Q: The target is an NlpC/P60 domain-containing protein from Actinomycetes: MSTSRVPGRLTSRAEIIERAESWLRRPVAYGQNKFHANEFGIYRADCSGYVSMAWGMPGRPEDRHGGLDTVGLAGASVEISQGELVAGDVLIRTDGTNLTRHVVLFGGWADEAGEKYWGYEQAGGTRTALRLVTFPYETSPELYVSRRYLNVVEEAA

The starting design is a 71-residue minibinder: MRRVPSDDDDEEALLFDDFEGARAYLEEHFSPRIAASALTHLRRQVRLAESPRPILIRHRGRDHLRIQFEA

This is the structural model for those sequences.
């Protein structure tokens, strides 16, 4: 039985996807200085806020709400190989500034070759979306790393 | 089906009132495997919705396929 390795919810993969879907049904406009509240809590309306919400990662106490930023999510996860990706993992770019960092929640491969996957994404200029993404990402692909939430529960319900 | 404005001339943006319209469109414009994969996700989302909502599909050719619900 898994135990918590970081502050944050012990969250099954099915629960991670359920949480991610909650922003799809009433899509949330992107905003680094905006928050969205629903049954799963109050989180920032940016890429890392969305993944924080999906994983169940609260913000740091000094942030009150909003979840972790992209670097914080990397600290709450372990690097995995492309072949280990399953729903609930992420593709994440942590270099640079809030204008270059990004994170996409992996929802499953869309093809057998591993060329495209379904990503749950909160990105600038749009609203919450489930979209077909070229693995690992369309821009700056070599800067993206596959990572797994440390508190994910691998046993199905 | 209704076409909606897009910021990118190469992007198709289409609004469907129901699942069947979206399904027919996906099966016409994408490979059987991609369409089936997209429909698995879409069917789950429709099942979980408390009420019917219009479905927005965006794509560039066979790339950048995006599925959203209208707010």
């Amino acid at each position: 039985m898994s135990t918590s390795r970081v502050p944050g919810r012990l969250t099954s993969r099915a629960e991670i996807i359920e949480r991610a879907e909650s922003w799809l049904r009433r899509p949330v406009a992107y905003g680094q200085n905006k928050f969205h509240a629903n049954e799963f809590g109050i989180y920032r309306a940016d890429c890392s806020g969305y993944v924080s919400m999906a994983w169940g990662m609260p913000g740091r106490p000094e942030d009150r709400h909003g979840g972790l930023d992209t670097v914080g999510l990397a600290g709450a996860s372990v690097e995995i190989s492309q072949g280990e990706l399953v729903a609930g993992d992420v593709l994440i770019r942590t270099d640079g500034t809030n204008l270059t960092r990004h994170v996409v929640l992996f929802g499953g491969w869309a093809d057998e070759a591993g060329e495209k996957y379904w990503g749950y994404e909160q990105a600038g200029g749009t609203r919450t979306a489930l979209r077909l993404v070229t693995f690992p990402y369309e821009t700056s692909p070599e800067l993206y790393v596959s990572r797994r939430y440390l508190n994910v529960v691998e046993e199905a319900a | 089906m209704r076409r909606v404005p897009s910021d990118d001339d190469d992007e198709e943006a289409l609004l469907f009132d129901d699942f069947e319209g979206a399904r027919a469109y996906l099966e016409e414009h994408f490979s059987p495997r991609i369409a089936a994969s997209a429909l698995t996700h879409l069917r789950r989302q429709v099942r979980l919705a408390e009420s019917p909502r219009p479905i927005l599909i965006r794509h560039r050719g066979r790339d950048h396929l995006r599925i959203q619900f209208e707010a």

Where do they meet?

A: The binder's second helix lies across the target's W118, L130 and L132, with target D111 and E112 at one end and E21 at the other. Binder L65 and I67 form backbone hydrogen bonds with target L132 and L130, placing the binder's third strand alongside a target strand. The target's R25, R26 and R131 border the site. All structures and outcomes here are computed predictions, with no laboratory measurement behind them.

Q: Call the best design so far the baseline. What does the first step, A49→Q + R66→V, do to it?

A: Predicted binding is far stronger, and both swaps enter the baseline. In a binder loop, A49 hardly reaches target R25, whereas glutamine hydrogen-bonds to its backbone. On the strand, valine gives up a hydrogen bond to target T126 but still rests against R131, without putting a positive charge beside it. The new bond and the relief of repulsion may both help, though this step cannot separate them.

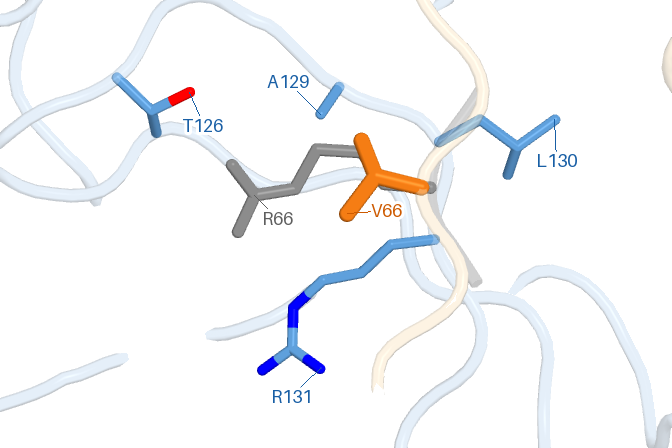
R66→V near target T126, A129, L130 and R131, with the old side chain gray, the new one orange and target residues blue. Throughout, dashed lines are the polar contacts of just the one model drawn; the description keeps to bonds found in a majority of the models.

Q: How about R53→E + H64→K?

A: That pair makes predicted binding much weaker, so the baseline stays. E53 turns a like-charge encounter with target R26 into a salt bridge, but K64 loses the histidine's contact with target E138. The salt bridge from binder D63 to target K116 also disappears. An attractive new charge pair evidently does not guarantee a better interface overall.

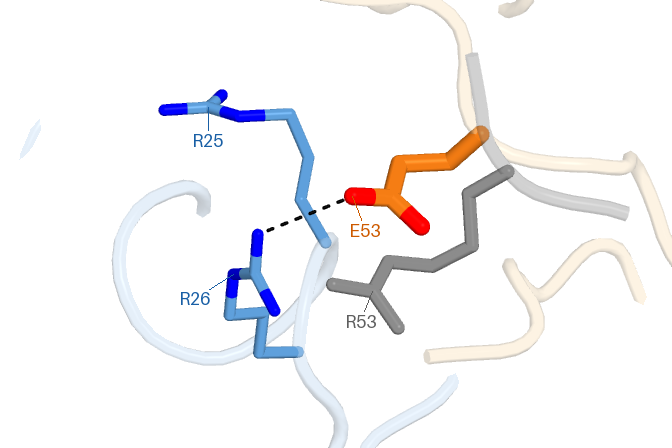
R53→E beside target R25 and R26.

Q: What happens with I34→R alone?

A: Predicted binding is far weaker. The isoleucine sits on the second helix against target L132. With arginine, the binder has no reliably predicted placement, so its new contacts cannot be described. A long, charged side chain probably fits this nonpolar spot poorly.

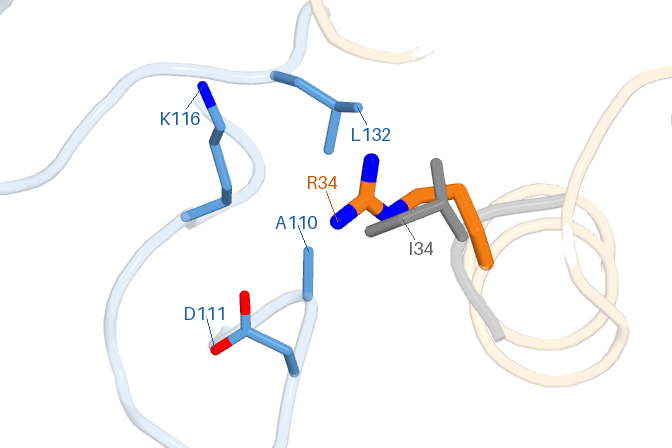
I34→R with target A110, D111, K116 and L132.

Q: And R44→H + D63→M?

A: The result is much weaker predicted binding. Binder R44, on the helix, forms a salt bridge with target E21, and D63, in a loop, forms one with target K116. Histidine offers only a hydrogen bond to E21, and methionine finds no lasting partner. Losing the charge pairs is the likely cost, in unknown shares.

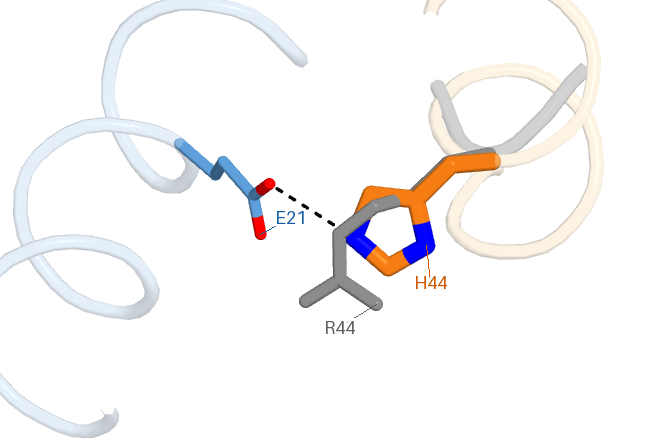
R44→H next to target E21.

Q: What does R33→E do?

A: It gives stronger predicted binding and joins the baseline. On the helix, arginine makes a salt bridge with target E112. Glutamate stays against target D111 and hydrogen-bonds to the backbone of E112, although that brings negative charges together. The contacts do not readily explain why this trade is favorable.

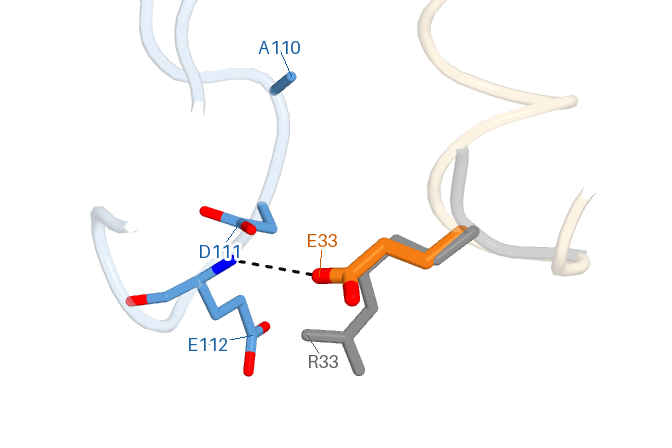
R33→E alongside target A110, D111 and E112.

Q: What about Q49→A, which restores the starting residue?

A: Binding is predicted to be far weaker. Alanine cannot keep the glutamine's packing or backbone hydrogen bond at target R25, and binder Q45 and L48 lose their hold on target E21 as well. This step isolates Q49, which seems to steady the neighboring end of the helix. It stays in the baseline.

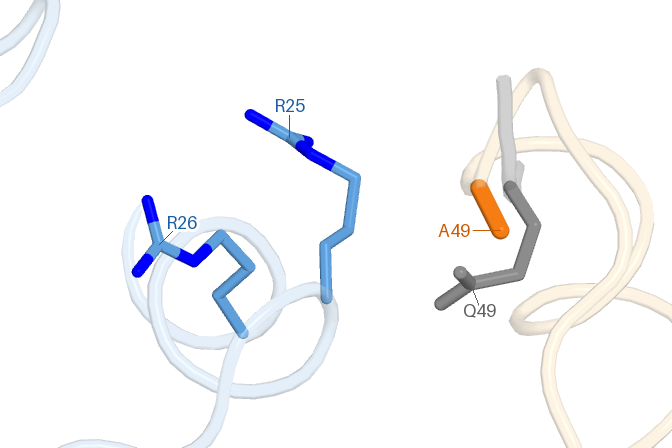
Q49→A near target R25 and R26.

Q: How does R44→N + D63→W fare?

A: Predicted binding comes out much weaker. The short asparagine only grazes target E21, and tryptophan makes no stable contact in place of the salt bridge to target K116. Binder R58 and Q68 also lose hydrogen bonds to target T126. Different replacements have now had the same effect, suggesting that at least one of these salt bridges matters.

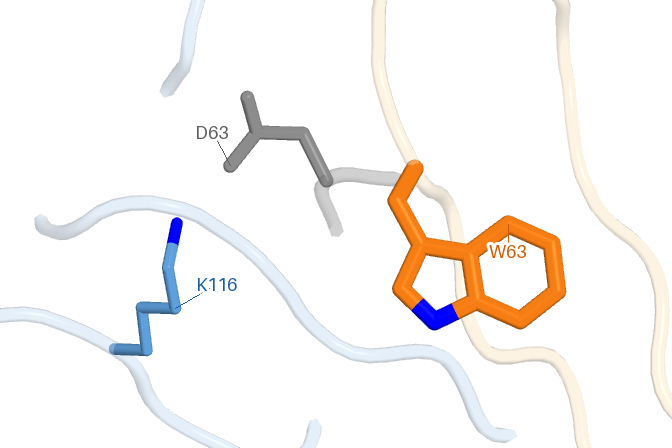
D63→W beside target K116.

Q: What comes of H41→F + Q68→R?

A: Together they make predicted binding far weaker. On the helix, phenylalanine lies against target W118 and L130 as histidine does. On the strand, arginine keeps a hydrogen bond to target T126 and reaches P27, but gives up the glutamine's bonds to the backbone of R127 and T128. That points toward position 68, though the larger ring at 41 could also contribute.

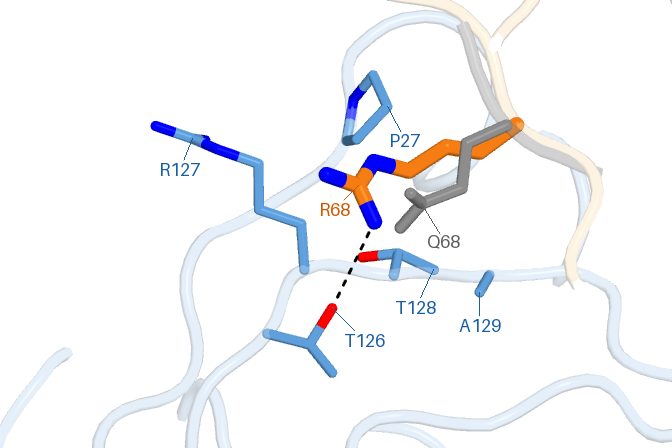
Q68→R among target P27, T126, R127, T128 and A129.

Q: And the loop swaps Q49→A + R53→A?

A: Much weaker binding is predicted. A49 again loses the hydrogen bond to target R25, and the nearby helix contacts with E21 go too. A53 removes a positive charge near target R26, but also the packing there. Since Q49→A is very costly by itself, this says little about position 53.

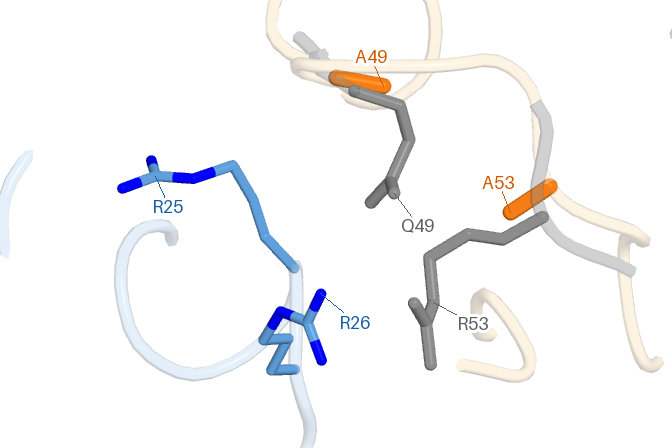
Q49→A + R53→A with target R25 and R26.

Q: What is the effect of S37→D + A71→E?

A: Predicted binding is weaker, though the drop is more moderate. On the helix, aspartate keeps the serine's hydrogen bond to target W118 but no longer rests on A110, and binder E33 loses its contacts with target D111 and E112. At the binder's tail, E71 leaves target R127 and just brushes P27. Extra negative charge near the target's acidic loop may be unfavorable, but either swap could be responsible.

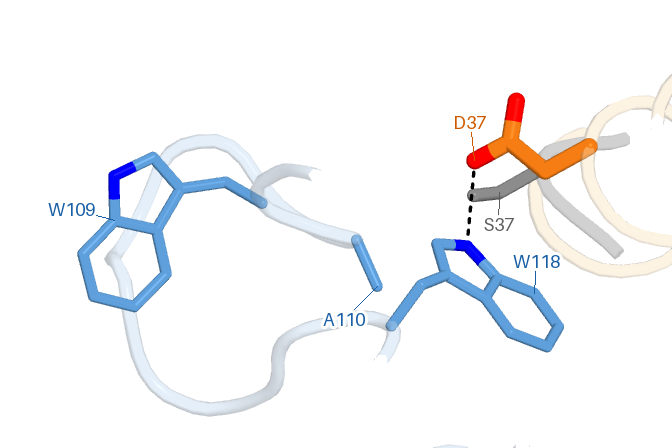
S37→D near target W109, A110 and W118.

Q: Where does Q45→I lead?

A: To stronger predicted binding, and a new baseline. Glutamine at this helix position hydrogen-bonds to target E21. Isoleucine gives up that bond and nestles against E21, L24 and R25, while binder H41 gains a hydrogen bond to target Y120. The branched side chain probably suits a surface formed by leucine and the carbon stems of charged residues.

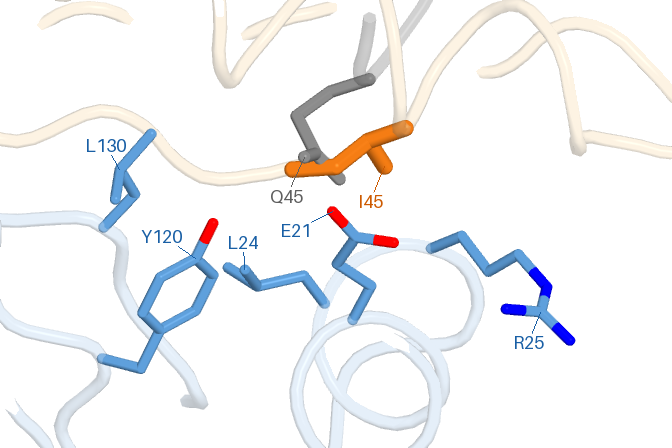
Q45→I amid target E21, L24, R25, Y120 and L130.

Q: At the same position, what about I45→Y?

A: Predicted binding becomes far weaker. Tyrosine reaches target Y120 and L130 and hydrogen-bonds to Y120, but leaves R25. Binder H41 meanwhile loses its own bond to Y120, and S37 loses one to the backbone of target A110. The ring appears to make its contacts at its neighbors' expense.

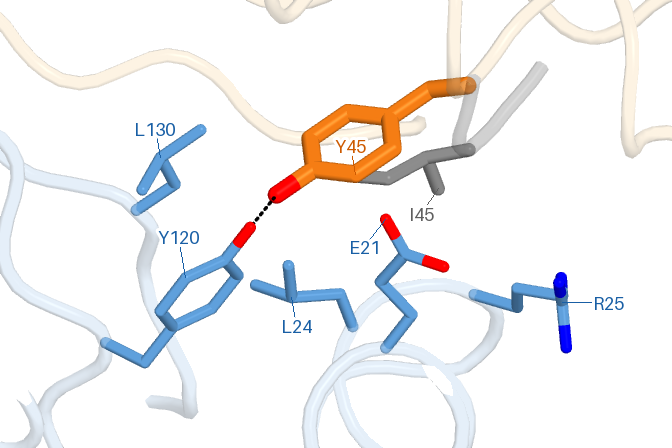
I45→Y amid target E21, L24, R25, Y120 and L130.

Q: How does D63→W + L65→W turn out?

A: It leaves predicted binding much weaker. W63 touches target K116 but cannot form the aspartate's salt bridge. W65 keeps the backbone pairing with target L132 yet loses the leucine's contact with W118, and binder I34 comes away from L132. Both the lost charge pair and the added bulk in this loop are plausible causes.

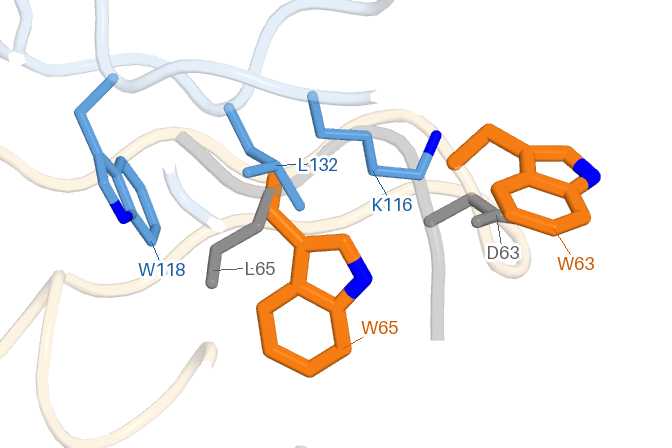
D63→W + L65→W with target K116, W118 and L132.

Q: What follows from E33→S + F69→S?

A: Far weaker predicted binding. S33 loses the hydrogen bond to the backbone of target E112 and scarcely meets that loop. On the strand, F69 covers target L24, which serine only skims. Both serines are probably too short to do the work of the residues they replace, though their effects cannot be told apart.

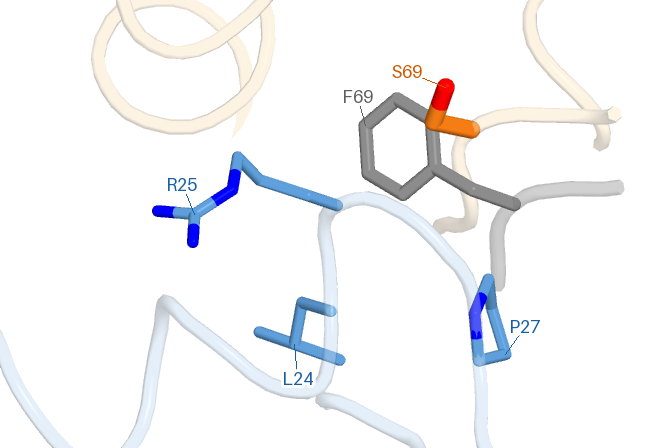
F69→S near target L24, R25 and P27.

Q: And H41→E?

A: With that swap, predicted binding is much weaker. Glutamate still lies against target W118 and L130, but loses the histidine's contacts with G107 and Y120, including the hydrogen bond. Holding a negative charge against this largely nonpolar patch is likely costly, because it must shed water with no opposite charge to compensate.

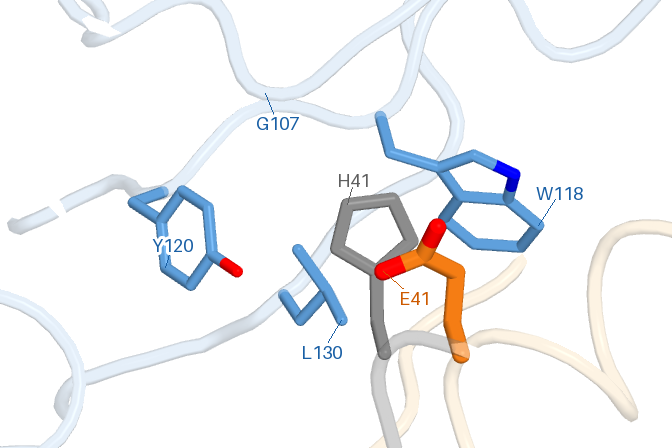
H41→E facing target G107, W118, Y120 and L130.

Q: What does L48→F change?

A: Predicted binding is about the same, and the baseline keeps leucine. At the end of the helix, L48 now only brushes target E21 and R25. Phenylalanine settles against R25, but this extra contact seems to add little.

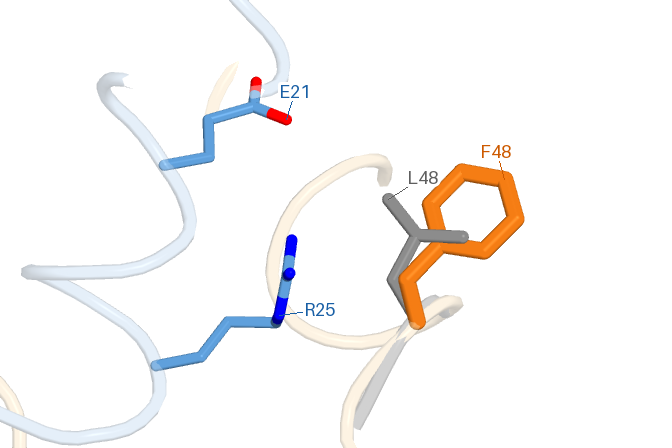
L48→F beside target E21 and R25.

Q: How does H41→L compare?

A: It leaves predicted binding essentially unchanged, so histidine stays. Like glutamate, leucine keeps contact with target W118 and L130 and loses G107 and Y120. The hydrogen bond to Y120 therefore looks dispensable when the replacement is nonpolar, which supports charge as the problem with glutamate.

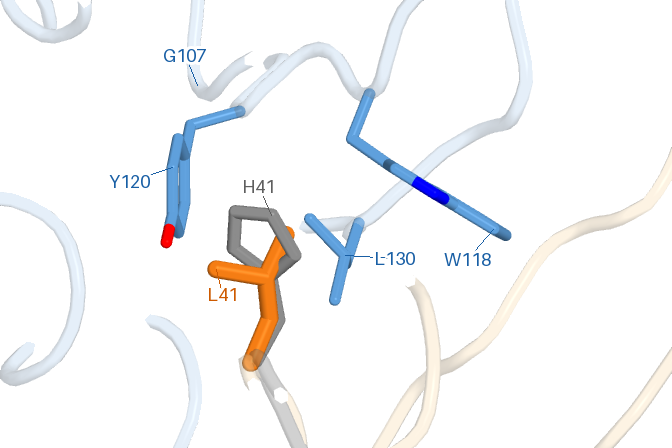
H41→L facing target G107, W118, Y120 and L130.

Q: And I45→F?

A: Binding is predicted to be much weaker. Phenylalanine keeps target E21 and L24 but trades R25 for L130, while binder I67 loses contact with L130 and H41 with target Y120. Tyrosine behaves similarly, so the trouble is probably the size and shape of the ring, with or without a hydroxyl.

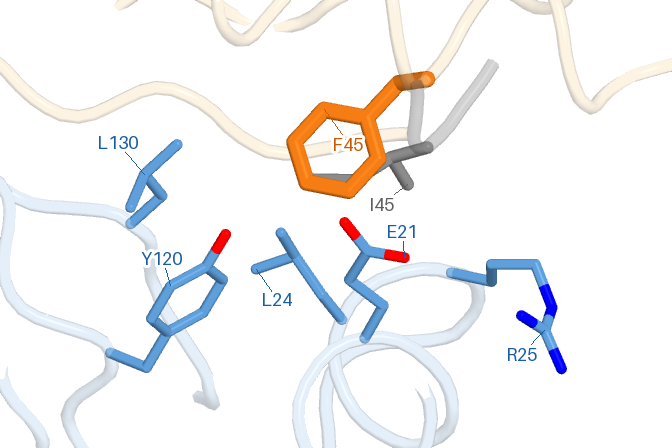
I45→F amid target E21, L24, R25, Y120 and L130.

Q: Which design is best overall?

A: The one carrying R33→E + Q45→I + A49→Q + R66→V. Its predicted binding is far stronger than the starting design's, and its interface is modelled with confidence.

Its sequence is: MRRVPSDDDDEEALLFDDFEGARAYLEEHFSPEIAASALTHLRRIVRLQESPRPILIRHRGRDHLVIQFEA

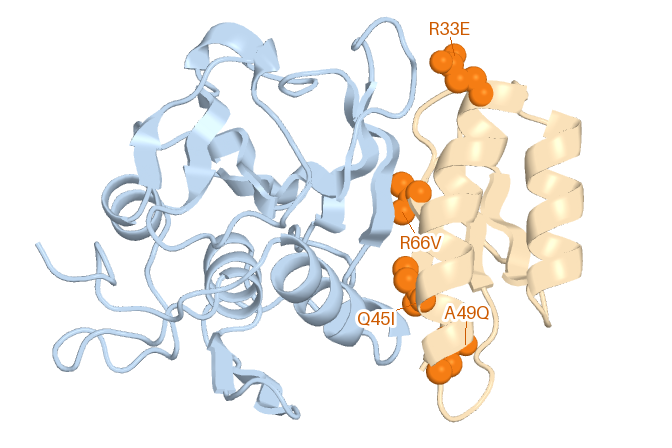
The final complex, with the target pale blue, the binder pale orange and the side chains that differ from the start as orange spheres.

Q: So what does this target want from a binder?

A: The predictions favor a mostly nonpolar core, with binder I34, A38, L65 and I67 covering the patch around target W118, L130 and L132, and backbone pairing along the target strand. Binder position 41 takes histidine or leucine, and 45 does best with isoleucine against target L24. Around that core, they favor glutamine at 49, reaching target R25, and glutamate over arginine at 33.

Evidence from paired swaps is less direct, but it supports valine at 66 beside target R131, the salt bridges from binder R44 and D63 to target E21 and K116, hydrogen bonding by binder S37 and Q68, and the ring of F69. The predictions argue against charged side chains at 34 or 41, aromatic rings at 45, and trimming 49 to alanine.